# Editing a nanobody against a Streptomyces DUF4232 protein

The nanobody covered a mixed surface on its target, a DUF4232 domain-containing protein from Streptomyces. At one end, loops and a short strand offered nonpolar side chains and exposed backbone. At the other, strands and a neighboring loop presented acidic and basic residues along with a phenylalanine.

Target sequence: TTEGRGRPPCRPANHLAKITEAPHSAGHHHYRVTLTAPRGYASCTLAGSPVDVRFSRDGKDSGLRAGRYGKQGHKVVLKYGHPVHFDIQVPTDARQVRADEVGFTLRAPGGEIPGTSFADGKLRVARGTLVGPVRAG

Starting nanobody: QVQLQESGGGLVQPGGSLRLSCAASGTIFSLNKMGWYRQAPGKERELVASITAIGFTNYAESVEGRFTISRDNVKNTLYLQMNSLKPEDTAMYYCRDRGTNSWGQGTQVTVSS

Structure prediction before any mutation:
């Protein structure tokens, strides 16, 4: 195409997201949501923390929602072989709820990306859970 | 409104194979992330496999290499090919449309000699 400028925003259907545990700190449990692109997928952009973040177990919404932290304007590129991630910080001093699924809305420099993304993996979450901005790696 | 109907379950010997199907109606199937879950008696339901609209898959560790999830967006059907079945795979298997959080009624898989 004489195609538009830049890379398109990443669409939810075009990536896999997995949750893994990260080293914990005093006062917080940490998890990482890693997004990977399928082979042959054109590169795409993301920026900032996801919004509308919710946590489910066996398909049942916990009712907990995450806020966000960190700088929201840094653009990253997702492409095959070049994953991106965002982190989840969970306070340890509040009641923990088990979850196996995180639903979220990704963002790009132009705003929210339509559709819901899902990440799979076991975690424990609580009131006050925050998610960070997407970063390369 | 989404309606999901599983089929293909049954009794099979260890090491055998089954192919589960999930027919979907009342949704735009080609846009929805789909998954298979299972629940053994007395246990919590667990994710077995998921697939995005364009075919990107994810598997539970316990089934990786043995099970294959696939979809046919023309027929609006989700499949689970289960090979090298073990008694531990005995469970009710459910399909789920993650976009609408809809579930089927389930199909029983029993693996015993």
């Amino acid at each position: 195409t004489t195609e538009g400028r830049g890379r398109p925003p990443c669409r939810p259907a075009n990536h896999l997201a997995k949750i893994t545990e990260a080293p914990h700190s005093a006062g917080h449990h940490h998890y990482r949501v890693t997004l990977t692109a399928p082979r042959g997928y054109a590169s795409c952009t993301l920026a900032g923390s996801p919004v509308d973040v919710r946590f489910s177990r066996d398909g049942k919404d916990s009712g907990l929602r995450a806020g966000r932290y960190g700088k929201q304007g840094h653009k990253v590129v997702l492409k095959y072989g070049h994953p991106v991630h965002f982190d989840i910080q969970v306070p340890t001093d509040a009641r923990q709820v088990r979850a196996d699924e995180v639903g979220f809305t990704l963002r790009a420099p132009g705003g929210e990306i339509p559709g819901t993304s899902f990440a799979d993996g076991k975690l424990r979450v609580a009131r006050g859970t925050l998610v960070g901005p997407v970063r390369a790696g | 409104q989404v309606q999901l109907q599983e089929s293909g379950g049954g009794l099979v010997q260890p090491g055998g194979s089954l192919r589960l199907s999930c027919a979907a109606s009342g949704t735009i199937f080609s846009l929805n992330k789909m998954g298979w879950y299972r629940q053994a008696p007395g246990k919590e339901r667990e994710l077995v496999a998921s697939i995005t609209a364009i075919g990107f898959t994810n598997y539970a560790e316990s089934v990786e290499g043995r099970f294959t999830i696939s979809r046919d967006n023309v027929k609006n059907t989700l499949y689970l090919q289960m090979n090298s079945l073990k008694p531990e795979d005995t469970a009710m298997y459910y399909c789920r449309d993650r976009g609408t959080n809809s579930w089927g009624q389930g199909t029983q898989v029993t693996v015993s000699s």

Every structure and outcome here reflects a computational prediction of the interface, not a laboratory measurement. Residues are numbered sequentially along each chain, without an antibody numbering scheme.

In the starting model, the binder's CDR2 residues T52, I54, F56 and N58 lay over target A13, N14, L16, K18 and P38. In CDR3, binder R96 formed a salt bridge with target E101, binder R98 bridged to target E101 and D120, and binder N101 hydrogen-bonded to the backbone of target G59. CDR1 reached the backbone of target F118 through binder K33. In the framework, binder E44 paired with the target's R57 and R98, and binder L47 rested against target D120.

Each variant was made by editing the incumbent, the best design up to that point, and was compared with it.

## 1. I54R/R98Q

With I54R/R98Q applied, predicted binding to the target was reduced. Binder I54 had rested against target N14, while binder R98 had lain on target F118 and paired with the nearby acids. Glutamine can form hydrogen bonds but lacks the charge for a salt bridge, and arginine at 54 added length and charge at a packing site. The variant could not be placed reliably on the target, and either edit could have been responsible. The starting design remained the incumbent.

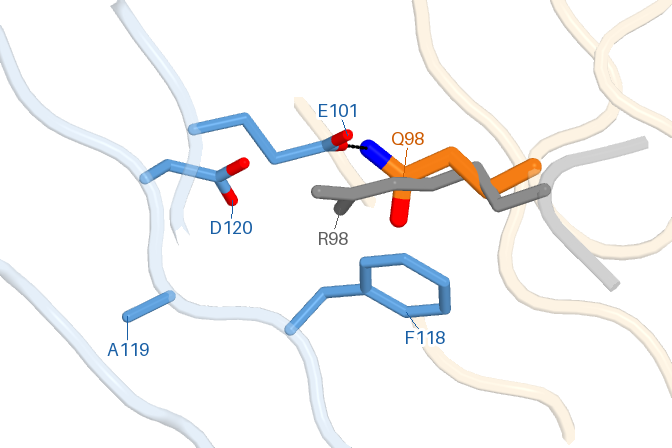
Close-up of R98Q, with the old side chain in gray, the new one in orange, and target E101, F118, A119 and D120 in blue. Dashes in these pictures mark polar contacts in a single prediction; some don't hold up in repeat predictions, and the text doesn't count them.

## 2. R98K

There was reason to expect that R98K made binding weaker. Lysine kept the positive charge, yet no dependable binding arrangement emerged, which suggested that charge alone was insufficient. Arginine ends in a broad, flat guanidinium group that can span target E101 and D120 while lying against F118, a geometry that lysine's compact amino group cannot easily reproduce. The edit was dropped.

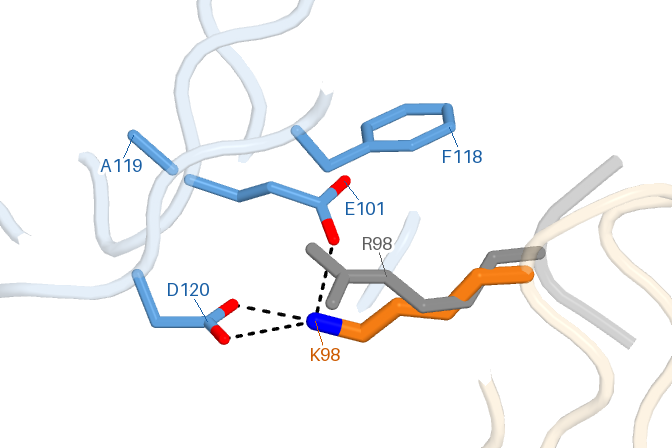
R98K beside target E101, F118, A119 and D120.

## 3. F56V/N101R

F56V/N101R was likely a setback for predicted binding. Binder F56 had covered target L16 and P38, and binder N101 had bonded to the backbone of target G59. Valine offered less nonpolar surface, while arginine replaced a short neutral amide with a long charged chain. The modelled complex was too uncertain to reveal new contacts, and the effects of the edits could not be separated. The incumbent was unchanged.

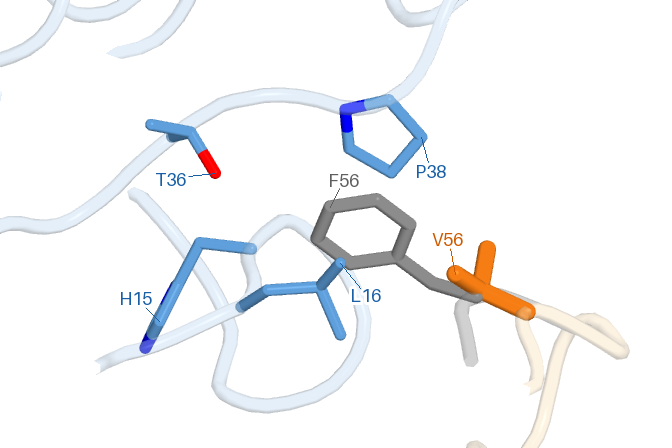
F56V with target H15, L16, T36 and P38.

## 4. T52H/I54T

With T52H/I54T applied, computed binding was reduced. Binder T52 had nestled against target A13 and hydrogen-bonded to its backbone, near the contact between binder I54 and target N14. A histidine ring may have been too bulky for so close an approach, but position 54 changed too, and there was no trustworthy structure against which to check the idea. The starting design stayed in place.

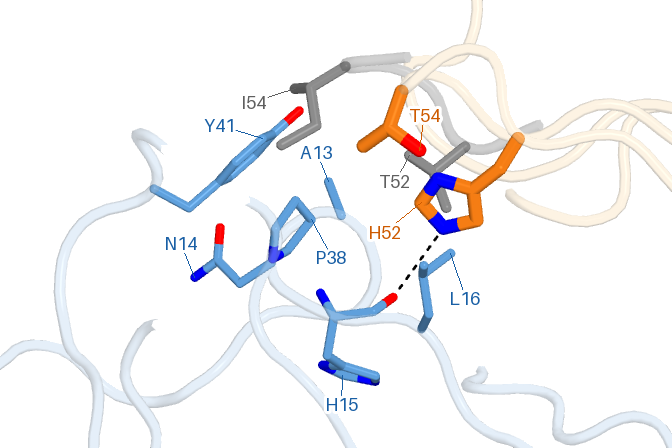
T52H/I54T among target A13, N14, H15, L16, P38 and Y41.

## 5. N58L

There was reason to expect that N58L made binding much stronger. Binder N58 had touched target L16 and hydrogen-bonded to target K18. Leucine gave up that bond and packed against both residues. Lysine has a long hydrocarbon stem beneath its charged tip, so L16 and K18 together can offer a nonpolar surface. Covering it was probably worth more than an exposed hydrogen bond competing with water. The N58L variant became the incumbent.

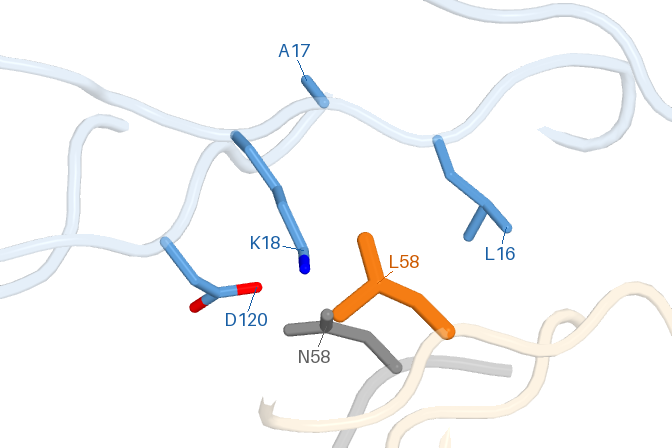
N58L alongside target L16, A17, K18 and D120.

## 6. R98W

R98W was predicted to be a major setback. Tryptophan could in principle have packed against target F118 as arginine had, but it could not replace the salt bridges to target E101 and D120. The nanobody no longer settled into a credible position. Together with R98K, this suggested that the site needed both a flat group and a positive charge. The edit was discarded.

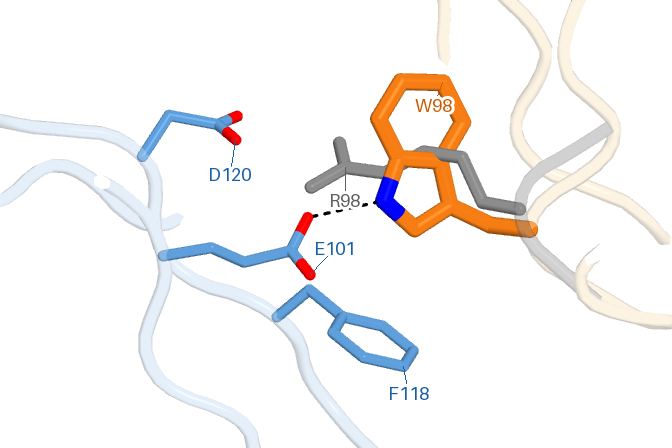
R98W near target E101, F118 and D120.

## 7. I54V/F56V

With I54V/F56V applied, modelled binding was enhanced. In the incumbent, binder I54 had contacted target A13, and binder F56 had spread over target A13, N14, L16 and P38. V54 kept A13, V56 kept L16 and P38, and both now reached target Y41. The backbone of V54 also hydrogen-bonded to Y41, and binder T52 regained its bond to the target A13 backbone.

Smaller side chains plausibly let CDR2 sit closer to the target, although neither edit could be credited alone. F56V had also appeared in the losing variant 3, a reminder that a failed pair does not condemn each member. Both valines were carried forward with L58.

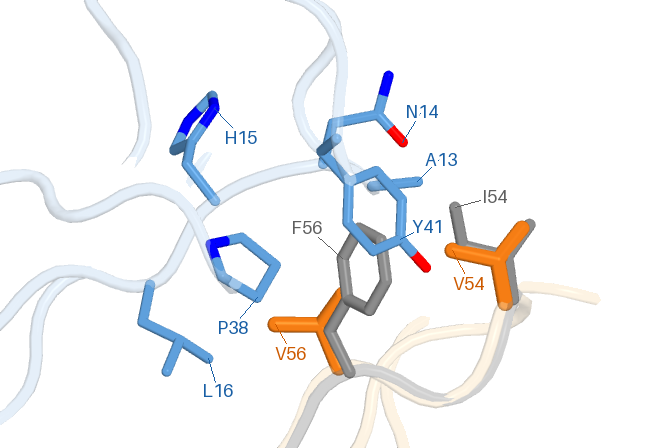
I54V/F56V with target A13, N14, H15, L16, P38 and Y41.

## 8. T57D/L58F

There was reason to expect that T57D/L58F made binding much weaker. Binder T57 had only grazed target L16, and aspartate found no consistent partner. At binder position 58, phenylalanine retained target L16 but lost K18. The rigid ring may have fitted that surface less well than leucine, or the new charge at 57 may have disturbed CDR2. Neither edit was kept.

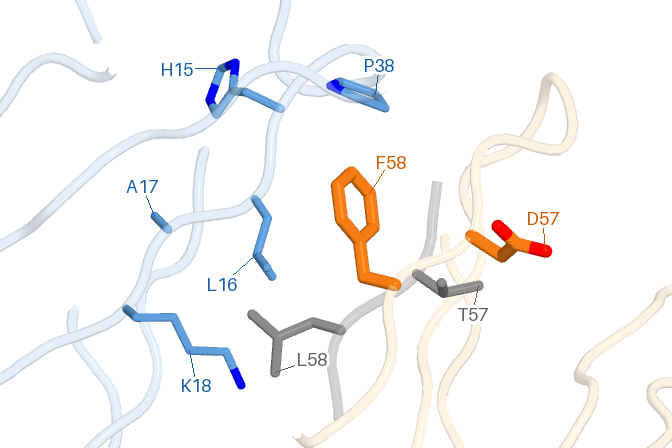
T57D/L58F beside target H15, L16, A17, K18 and P38.

## 9. T57I/R98L

T57I/R98L was likely a severe setback for computed binding. Binder T57 had made little contact, whereas binder R98 had engaged target E101, D120 and F118. Leucine had nothing to offer the carboxylates, so lost salt bridges were a natural explanation, consistent with earlier edits at 98. The variant's placement was unresolved, however, and a cost from T57I could not be excluded. The incumbent stood.

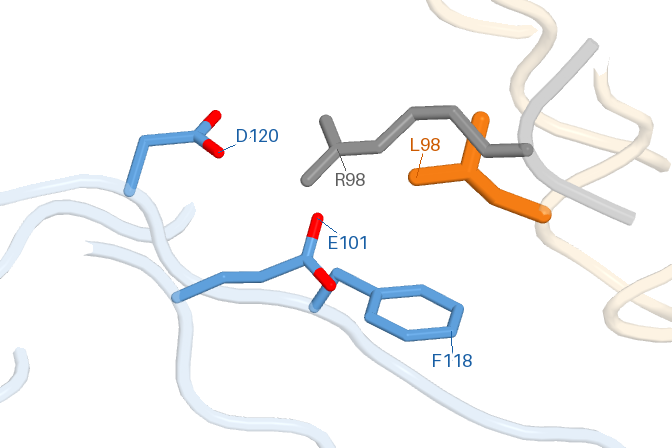
R98L with target E101, F118 and D120.

## 10. K33N

With K33N applied, predicted binding was reduced. By this stage, binder K33 only brushed target P12, H15 and F118. The shorter asparagine kept a faint contact with F118, while binder T52 gained packing against target L16. These small shifts did not clearly explain the decline. The design from variant 7 remained the incumbent.

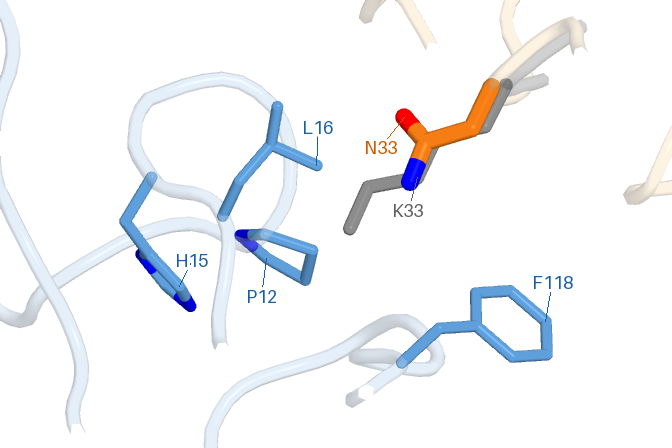
K33N near target P12, H15, L16 and F118.

## 11. K33N/V54T

There was reason to expect that K33N/V54T made binding stronger. Binder N33 again only skimmed target F118. Binder T54 preserved valine's packing against target A13 and Y41 and its backbone bond to Y41, while adding hydrogen bonds to the target A13 backbone, N14 and Y41. Threonine has nearly the shape of valine but exchanges a methyl for a hydroxyl, which suits a snug site lined with polar partners.

Because K33N alone had lost against the same incumbent, the gain pointed to V54T. That edit was never tried alone, so whether N33 helped in its company remained unknown. Both edits entered the new incumbent.

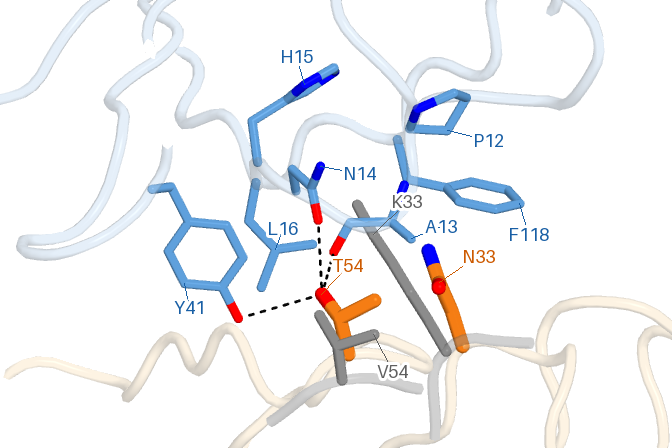
K33N/V54T among target P12, A13, N14, H15, Y41 and F118.

## 12. T57V/N101F

T57V/N101F was predicted to be a large setback. Valine at binder position 57 touched target L16 as lightly as threonine had. Phenylalanine at 101 lost the hydrogen bond to the target G59 backbone and made little contact in return, and binder R45 stopped packing against target D58. The contacts thus implicated N101F, although the pair did not isolate it. The variant was set aside.

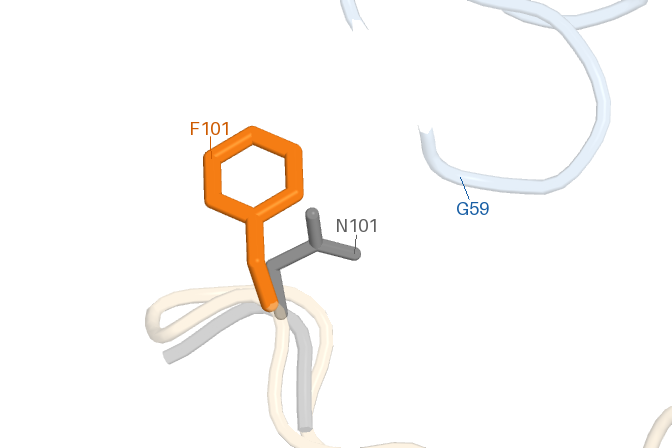
N101F next to target G59.

## 13. V56Y

With V56Y applied, modelled binding was sharply reduced. In the incumbent, binder V56 had fitted among target N14, H15, L16, P38 and Y41. Tyrosine, despite its size, retained only L16 and P38, and binder T54 lost a hydrogen bond to target Y41. The ring probably kept CDR2 from seating closely, in keeping with the gain when phenylalanine was replaced in variant 7. Valine stayed.

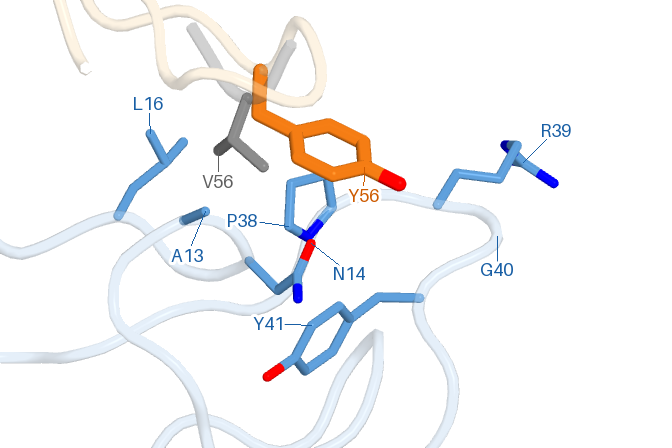
V56Y with target A13, N14, L16, P38 and Y41.

## 14. T52P/L58D

There was reason to expect that T52P/L58D made binding far weaker. Proline, which has neither a hydroxyl nor a backbone NH, still touched target A13 but lost the hydrogen bond there and the packing against target L16. Nearby, binder T54 lost its hold on target A13 and its bond to N14.

Binder D58 kept contact with target L16 and formed a salt bridge with target K18, but it also sat close to the like-charged target D120. The new bridge apparently could not offset that repulsion, the loosened loop, or both. Neither edit was retained.

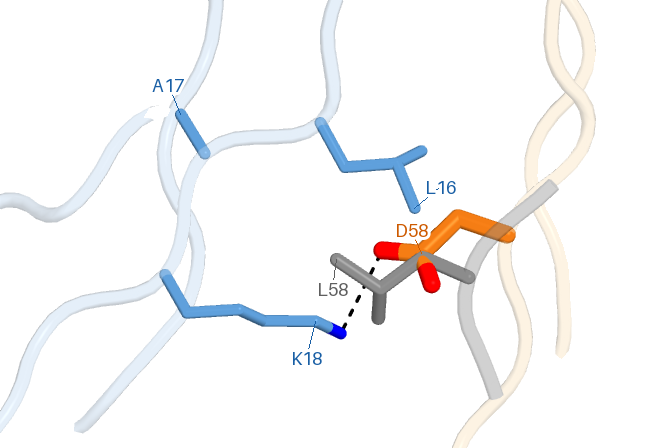
L58D alongside target L16, A17 and K18.

## 15. T52F/R98K

T52F/R98K was likely a major setback for predicted binding. Phenylalanine removed the hydroxyl at binder position 52 and added bulk where threonine had fitted against target A13 and L16. Lysine at binder position 98 had already fared poorly alone. No convincing complex was obtained, and the share of the loss due to each edit was unknown. The incumbent held.

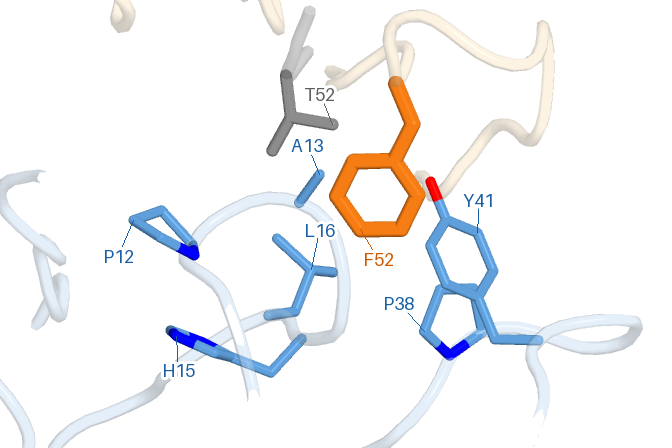
T52F among target P12, A13, H15, L16, P38 and Y41.

## 16. G55H/R96M

With G55H/R96M applied, computed binding was greatly reduced. Binder G55 had lain at the edge of target Y41, and binder R96 had paired with target E101. Methionine could not sustain that salt bridge, while histidine may have crowded or strained a loop suited to glycine. The binding geometry was too uncertain to distinguish these explanations, and both edits were dropped.

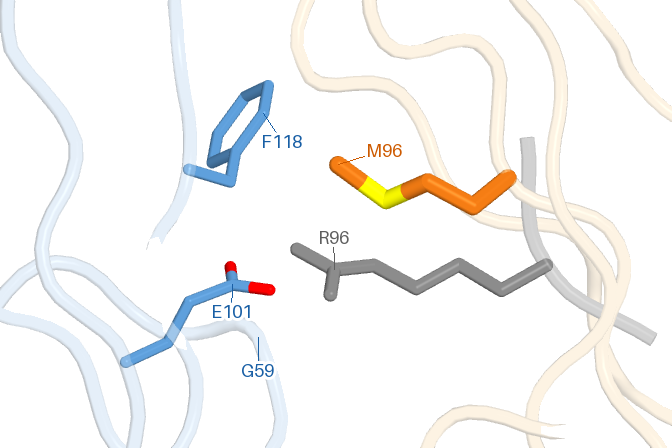
R96M near target G59, E101 and F118.

## The resulting design

The best design was variant 11, which differed from the start by K33N/I54T/F56V/N58L. Its predicted binding was far better than that of the starting nanobody, and its interface was modelled with moderate confidence.

Final nanobody: QVQLQESGGGLVQPGGSLRLSCAASGTIFSLNNMGWYRQAPGKERELVASITATGVTLYAESVEGRFTISRDNVKNTLYLQMNSLKPEDTAMYYCRDRGTNSWGQGTQVTVSS

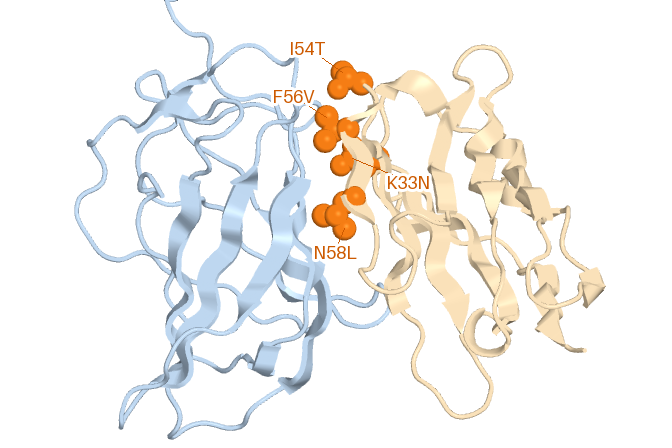
The whole final complex, with the target in pale blue, the binder in pale orange, and side chains that differ from the start as orange spheres.

## What this target wants from a binder

In CDR2, the predictions favored compact side chains that fitted closely. Threonines at binder positions 52 and 54 combined packing with hydrogen bonds around target A13, with T54 also engaging N14 and Y41. Valine at 56 suited the space bounded by target L16, P38 and Y41. Leucine at 58, covering target L16 and K18, gave the clearest gain from a single edit.

In CDR3, they favored arginine at binder position 98 against target E101, D120 and F118, where even lysine fell short. Less directly, paired edits supported keeping binder R96 for target E101 and a small polar residue at binder 101 for the target G59 backbone. Framework E44, R45 and L47 also contributed contacts but were never varied, and binder N33 showed no benefit on its own.

The predictions argued against replacing binder R98 or placing a large ring at 56. With less certainty, because the edits came in pairs, they also disfavored rings or proline at 52, and phenylalanine or aspartate at 58.